Researcher: The starting design is a nanobody against small ribosomal subunit protein bS6 from Candidatus Levybacteria.

Target: MRKYQLVVVLKPDLKKDQKDKLFTDVKKLMGNVSGDKLESLGEKKLSYPIKRERRGEFAVLAFEADNIAQDFNKRIGIKEEVLRHLLVRN

Starting nanobody: QVQLVETGGGLVQPGGSLRLSCTASGFTVSDYIMTWYRQAPGKQRELVAVIYDDRGRTNYTDSVRGRFTISRDNTKNMVYLQMNSLKPEDTAVYYCNVLFGESWGQGTQVTVSS

The two are predicted to dock like this:
């Protein structure tokens, strides 16, 4: 098992149920993950507009997995709620 | 205008240390998540370190964990990368940036060779 962090920038006005569903979907796209912890870094300014947003909600999902699905980066990138993402392998 | 100037690179023997500095202008580093990236010849730019906040939340790519330390000085609007136990595979041009930023400085060359 390896430790990972997924940093995401979300649209600033998502409701709680939209965020809960989003992260359920994101974990499914990763494959078999465990020990996940979600921590909000709050709403922050963007250095440039993304999808017409000048602010985003930054969050870090920490988790463990043996591997991450090869197409994960492509599939999360299509999510309308996700402005940016970065997967960091610890 | 947003500007990032990296300094502190050089030639160093394996096992040596360097401290890279990043001077930011046109924005306040404490408002953003700051990063260091590196790019070796013929390779894609890769993340090295990230500093999420001033409360010690940082992360590193596997290959530098335990050897490199990212920090910042908000009063000087600067970001640092302390690089210890340098290896030949650390040879690259190093860049600082805002996380997801699109404006890059010239970078600073680090060469680790005997």
């Amino acid at each position: 098992m390896r430790k990972y962090q997924l940093v995401v920038v979300l649209k600033p006005d998502l409701k709680k149920d939209q965020k809960d569903k989003l992260f359920t979907d994101v974990k499914k796209l990763m494959g078999n993950v465990s020990g996940d912890k979600l921590e909000s870094l709050g709403e922050k300014k963007l250095s440039y507009p993304i999808k017409r947003e000048r602010r985003g909600e930054f969050a870090v999902l920490a988790f463990e997995a043996d591997n991450i699905a090869q197409d994960f980066n492509k599939r999360i990138g299509i999510k309308e709620e996700v402005l940016r993402h970065l997967l960091v392998r610890n | 205008q947003v500007q990032l100037v990296e300094t502190g690179g050089g030639l160093v023997q394996p096992g040596g240390s360097l401290r890279l500095s990043c001077t930011a202008s046109g924005f306040t580093v404490s408002d953003y998540i700051m990063t260091w990236y590196r790019q070796a010849p013929g390779k894609q730019r890769e993340l090295v370190a990230v500093i999420y906040d001033d409360r010690g939340r940082t992360n590193y790519t596997d290959s530098v964990r335990g050897r490199f330390t990212i920090s910042r000085d908000n009063t000087k609007n600067m970001v640092y990368l302390q690089m210890n136990s340098l290896k030949p595979e650390d040879t690259a041009v190093y860049y600082c940036n805002v996380l997801f930023g699109e404006s890059w400085g010239q970078g600073t060359q680090v060469t680790v060779s005997s």

How does it sit on the target?

Modeller: Every structure and binding change here is a computed prediction, with no laboratory measurement behind it. Residues are numbered sequentially along each chain, without an antibody scheme.

The nanobody lies across the target's strands. In CDR3, F100 rests against target V9, R84, H85 and L86, while E102 meets target loop residue Y48. In CDR2, Y52 covers target V7, L41 and V60, R57 forms a salt bridge with target E39, and N59 hydrogen-bonds to target Q5 and N90. CDR1 and the framework add further contacts.

Researcher: What happens with Y52M and R55G together?

Modeller: Y52 hydrogen-bonds to target Q5 besides covering that hydrophobic patch, while R55 has no steady partner. Predicted affinity decreases, so the start remains the running best. The mutant cannot be placed reliably. Losing the ring or loosening CDR2 with glycine might be responsible, but the two cannot be separated.

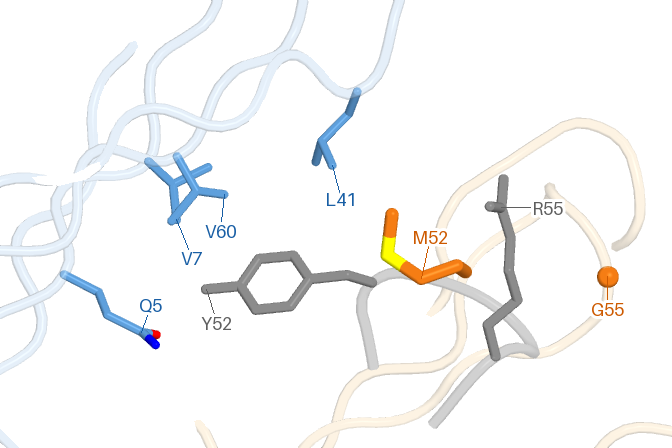
Y52M and R55G near target Q5, V7, L41 and V60, with old side chains gray, new ones orange and target residues blue. Here and below, any dashes link polar atoms that lie close in one sampled model; only those that persist from model to model count as bonds in the text.

Researcher: And Y52D with F100L?

Modeller: Both original rings lie on largely hydrophobic surfaces, and F100 also has a backbone hydrogen bond with target Y48. This mutant is predicted to bind far more weakly. No dependable structure emerges. A charge on the nonpolar patch and a smaller side chain at 100 could each be costly.

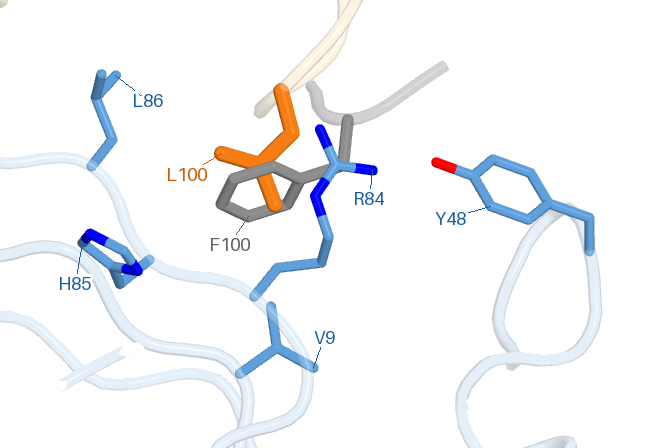
F100L with target V9, Y48, R84, H85 and L86.

Researcher: What about Y52I with G101S?

Modeller: Y52 again starts against target Q5, V7, L41 and V60, and G101 only grazes target S47. Predicted affinity increases, making this the running best.

I52 just brushes the tyrosine's former partners, and S101 lightly meets target S47 and Y48. Elsewhere, binder R55 gains a salt bridge with target E39, and binder D31 trades its salt bridge with target K45 for a backbone hydrogen bond with K44. Binder L47 moves from target V88 to L86, and binder Y32 leaves target S47. The benefit may come from this resettling, though neither substitution can take sole credit.

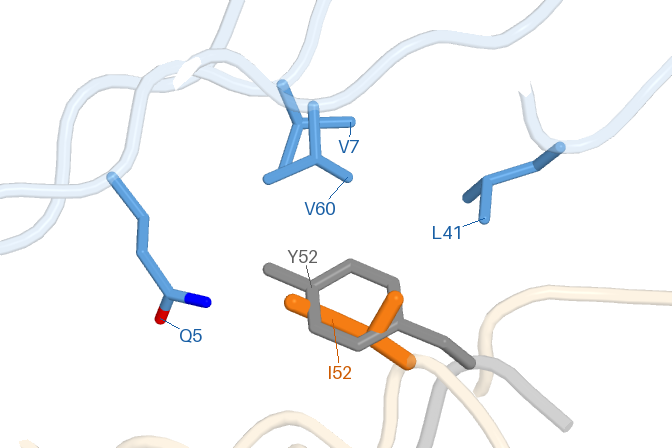
Y52I with target Q5, V7, L41 and V60.

Researcher: From there, what does S101D do?

Modeller: S101 sits at the fringe of target S47 and Y48. Predicted affinity is essentially unchanged, and serine stays. Aspartate makes equally faint contact, which probably explains the indifference.

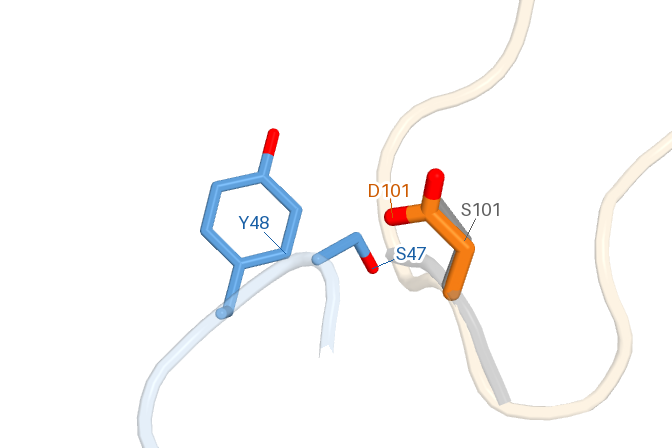
S101D beside target S47 and Y48.

Researcher: How does N59R fare?

Modeller: N59 hydrogen-bonds to target Q5, N90 and the backbone of R89, and leans on V88. Predicted affinity decreases sharply. The arginine's contacts are uncertain, but a long, positive side chain may fit poorly in this space beside target R89.

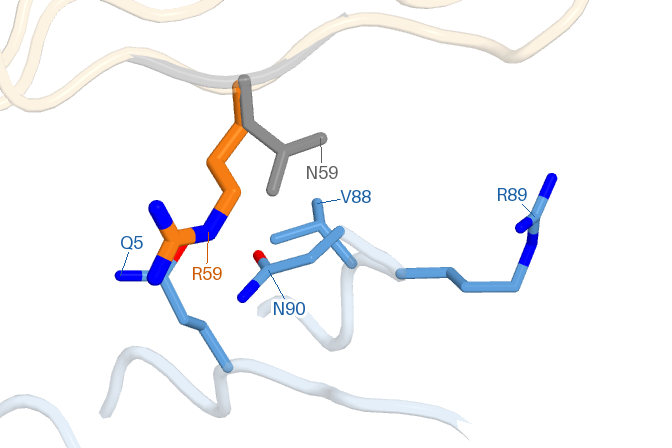
N59R laid onto the earlier design's pose, with target Q5, V88, R89 and N90.

Researcher: Suppose the substitutions are R55Y and R57Y.

Modeller: Both arginines form salt bridges with target E39. The mutant is predicted to bind much more weakly. It has no trustworthy placement, but tyrosine cannot supply a positive charge, so lost pairing with that glutamate is a likely cause.

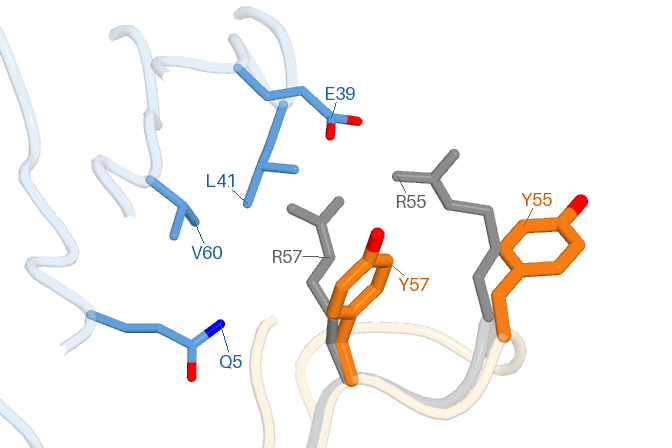
R55Y and R57Y laid onto the earlier design's pose, with target Q5, E39, L41 and V60.

Researcher: What about N59A?

Modeller: This replaces the same asparagine, with its hydrogen bonds to target Q5, R89 and N90. The mutant is predicted to bind more tightly and becomes the running best.

A59 keeps only the contact with target V88, while binder I33 now reaches target V7 and binder I52 settles against target Q5 and V7. A small side chain seemingly lets its neighbours fit more closely. Interface hydrogen bonds must also repay the cost of shedding water, so the asparagine's may have been worth little.

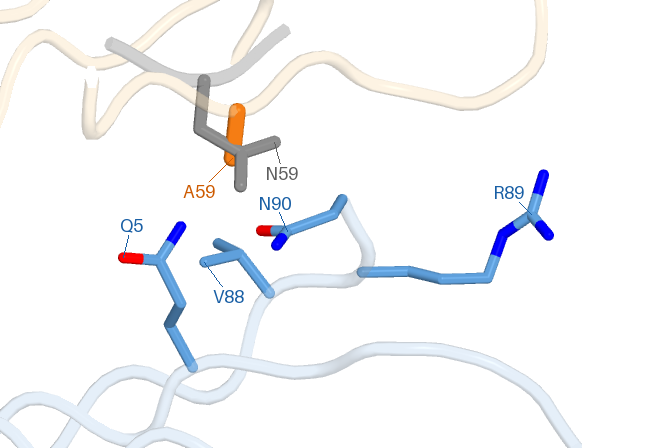
N59A with target Q5, V88, R89 and N90.

Researcher: And F100L by itself?

Modeller: F100 now nestles among target V9, F58, R84, H85 and L86. There is a large decrease in predicted affinity, this time attributable to one substitution. The mutant's arrangement is unresolved, but leucine is hydrophobic too, so the site probably needs the ring's size and flat shape.

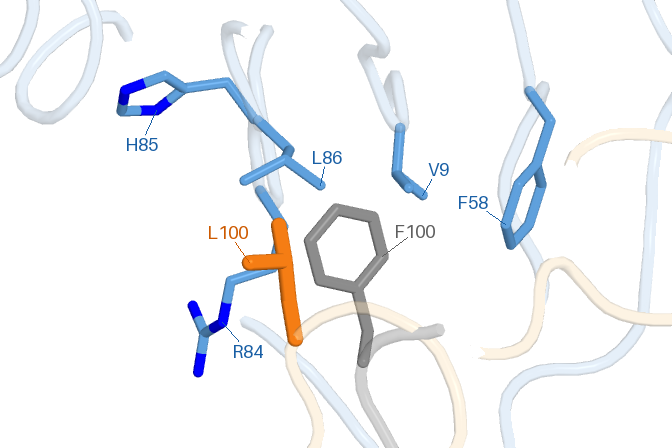
F100L with target V9, F58, R84, H85 and L86.

Researcher: What comes of pairing S101D with E102I?

Modeller: S101 skims target S47 and Y48, while E102 lies against Y48 and hydrogen-bonds to it. Predicted affinity increases, and both substitutions join the running best.

D101 now hydrogen-bonds to target S47, and I102 rests on target Y48, whose ring may prefer a nonpolar neighbour. S101D made no difference earlier, which points toward E102I or cooperation between the two. However, that comparison preceded N59A, and it does not isolate the isoleucine's effect.

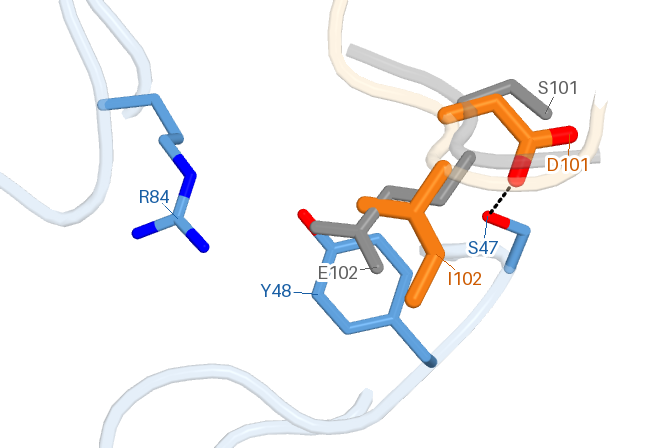
S101D and E102I with target S47, Y48 and R84.

Researcher: How about Y32W with F100M?

Modeller: Y32 hardly reaches target K45, whereas F100 fills its site around target V9 and L86. The pair is predicted to bind far more weakly. No reliable complex is available to inspect. Losing the phenylalanine ring would fit the F100L result, though the bulky tryptophan may contribute.

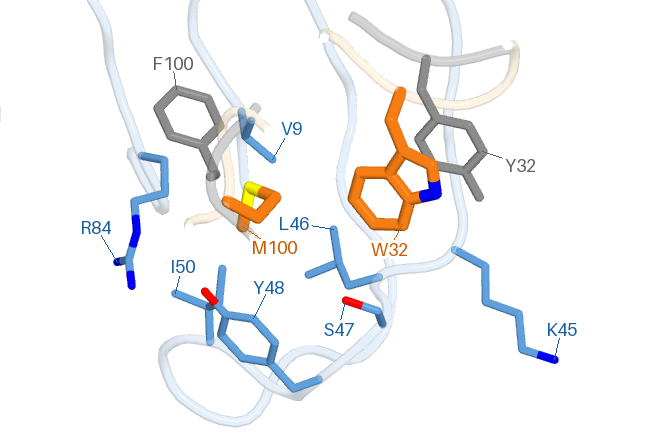
Y32W and F100M with target V9, K45, S47, Y48 and R84.

Researcher: What does R57P do?

Modeller: R57 pairs its charge with target E39. Predicted affinity decreases greatly. Proline touches target Q5 instead, and binder I52 gains target V60, but the salt bridge from 57 disappears, as does binder T58's backbone hydrogen bond with target Q5. Both the missing charge and proline's constraint on the backbone plausibly matter.

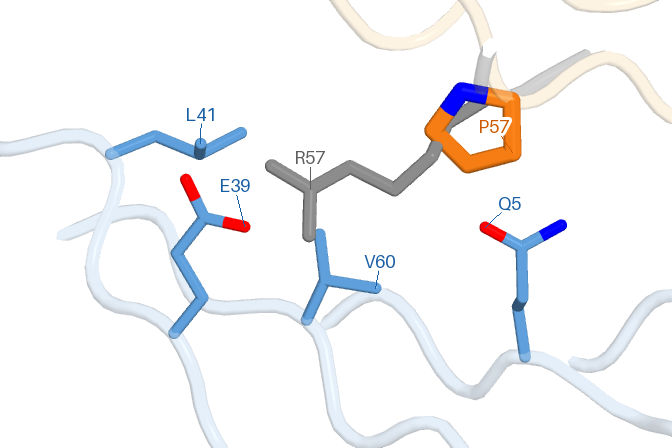
R57P with target Q5, E39, L41 and V60.

Researcher: And I52V combined with A59Y?

Modeller: I52 sits against target Q5 and V7, and A59 against target V88. This mutant is predicted to bind much more weakly.

The nanobody shifts. Y59 hydrogen-bonds to target Q5 and covers L41 and V60, while V52 meets target L41 and makes a backbone hydrogen bond with K44. Binder I33 and L99 gain contacts, but binder R55 loses its salt bridge, and binder D31 and T58 lose their backbone hydrogen bonds. The tyrosine may be too large for the previous arrangement, although the valine comes with it.

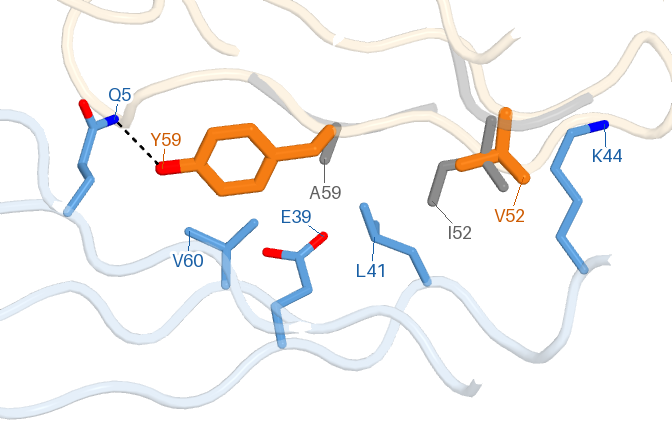
I52V and A59Y, with the old binder laid onto the new pose, near target Q5, E39, L41, K44 and V60.

Researcher: What about I52L with R57F?

Modeller: I52 contacts target Q5 and V7, and R57 bridges to target E39. Predicted affinity decreases steeply. L52 lies on target V7 and L41, and F57 touches E39 without complementing its charge. Binder Y32 and I33 pick up target K45 and F58, but the backbone hydrogen bonds with target K44 and Q5 go. The lost salt bridge is a reasonable suspect, as with R57P, and leucine's different branching may add to it.

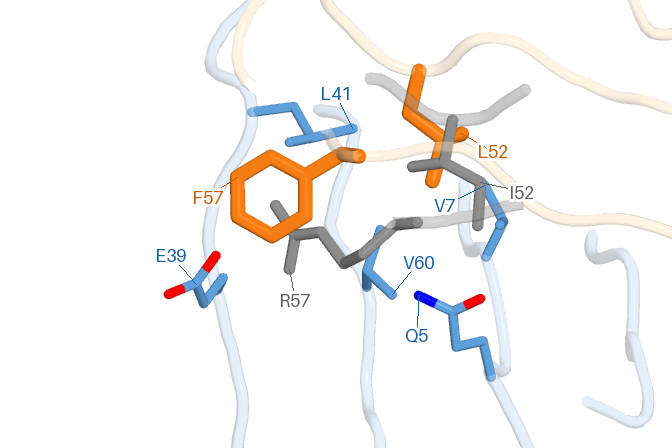
I52L and R57F with target Q5, V7, E39, L41 and V60.

Researcher: How do I33L and I52N do together?

Modeller: I33 covers target V7 and L41, and I52 shares V7 while also touching Q5. Much weaker binding is predicted. The mutant's position is too uncertain for contacts to explain it. Polar asparagine may suit this nonpolar patch poorly, and leucine may alter the fit.

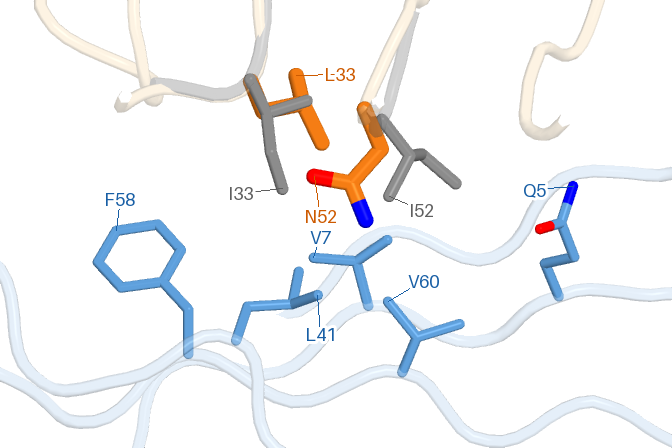
I33L and I52N laid onto the earlier design's pose, with target Q5, V7, L41, F58 and V60.

Researcher: And D31E with A59D?

Modeller: D31 has a backbone hydrogen bond with target K44, and A59 touches target V88. Predicted affinity decreases by a wide margin.

E31 keeps that bond. D59 contacts target V88 and R89 and hydrogen-bonds to the R89 backbone, but binder I52 and T58 lose their hold on target Q5, and binder R65 loses its bond to the target N90 backbone. This pattern suggests that aspartate disturbs its neighbours, though D31E cannot be cleared.

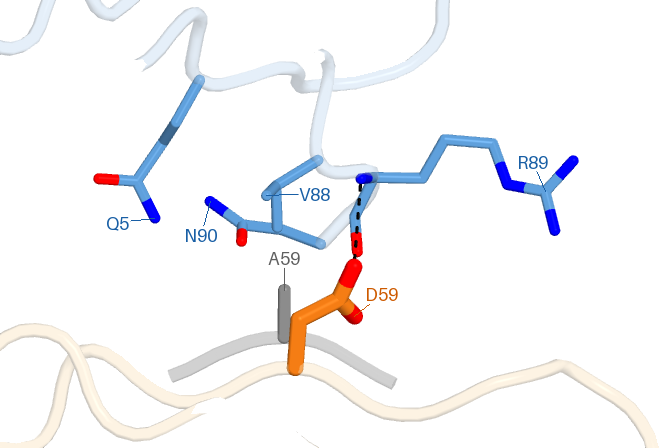
A59D with target Q5, V88, R89 and N90.

Researcher: What does I52V do alone?

Modeller: The isoleucine presses against target Q5 and V7. With valine, the nanobody is predicted to bind more weakly. V52 only brushes target Q5, V7, L41 and V60, and although binder L99 gains target V7, the shorter side chain probably leaves the patch underfilled. The loss was larger with A59Y alongside, implying that the tyrosine carries its own penalty.

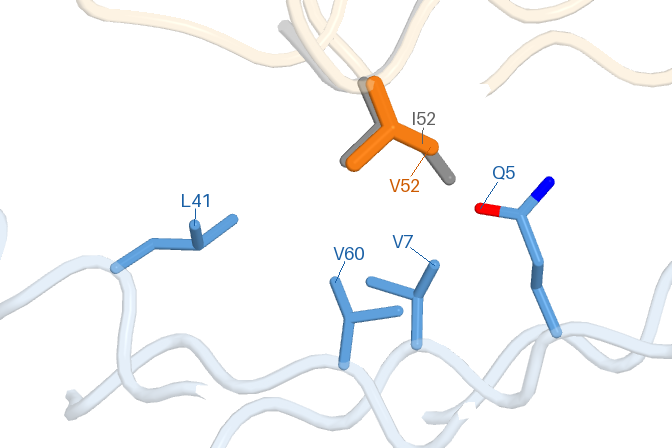
I52V with target Q5, V7, L41 and V60.

Researcher: What about I33Q with R57Q?

Modeller: I33 lies on target V7 and L41, and R57 pairs with target E39. Predicted affinity decreases strongly. There is no credible model of the contacts, but one glutamine brings polarity to a hydrophobic spot and the other removes a charge, so either could account for it.

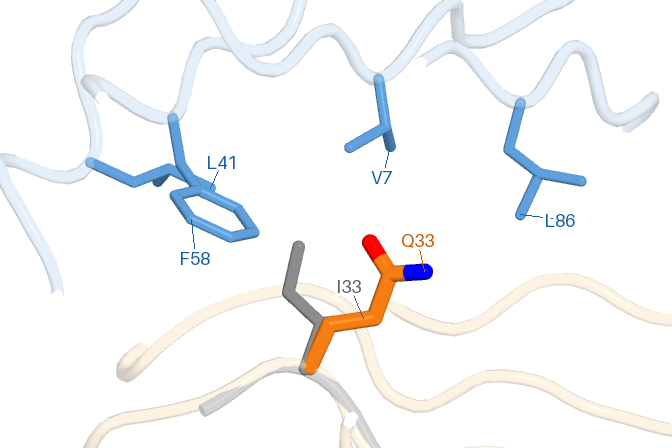
I33Q laid onto the earlier design's pose, with target V7, L41, F58 and L86.

Researcher: Which design is best overall?

Modeller: The one carrying Y52I, N59A, G101D and E102I, with position 101 changed by way of serine. It is predicted to bind far more tightly than the start, and its interface is modelled with confidence.

Final nanobody: QVQLVETGGGLVQPGGSLRLSCTASGFTVSDYIMTWYRQAPGKQRELVAVIIDDRGRTAYTDSVRGRFTISRDNTKNMVYLQMNSLKPEDTAVYYCNVLFDISWGQGTQVTVSS

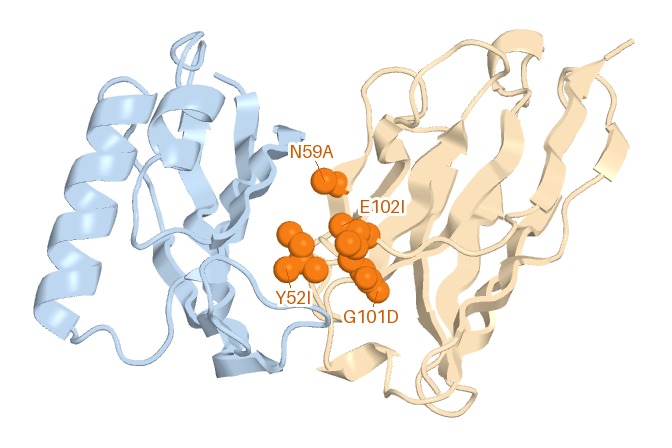
The whole final complex, with the target pale blue, the binder pale orange and side chains that differ from the start as orange spheres.

Researcher: So what does this target want from a binder?

Modeller: The predictions favor phenylalanine at binder position 100, set among target V9, F58, R84, H85 and L86. They favor isoleucines at 33 and 52 over the patch around target V7, though the evidence for 33 comes only from paired substitutions. Arginines at 55 and 57 complement target E39, with the clearer case for 57. A small alanine at 59 suits target V88, and aspartate at 101 together with isoleucine at 102 suits the target loop at S47 and Y48.

They argue against replacing the ring at 100 with an aliphatic chain, removing the charge at 57 or shortening 52 to valine. Bulk or charge at 59 is also disfavored, as, less certainly, are polar residues at 33 and 52. Preserving the backbone hydrogen bond between binder T58 and target Q5 looks worthwhile too, since several mutants that lose it are predicted to bind much more weakly despite gaining other contacts.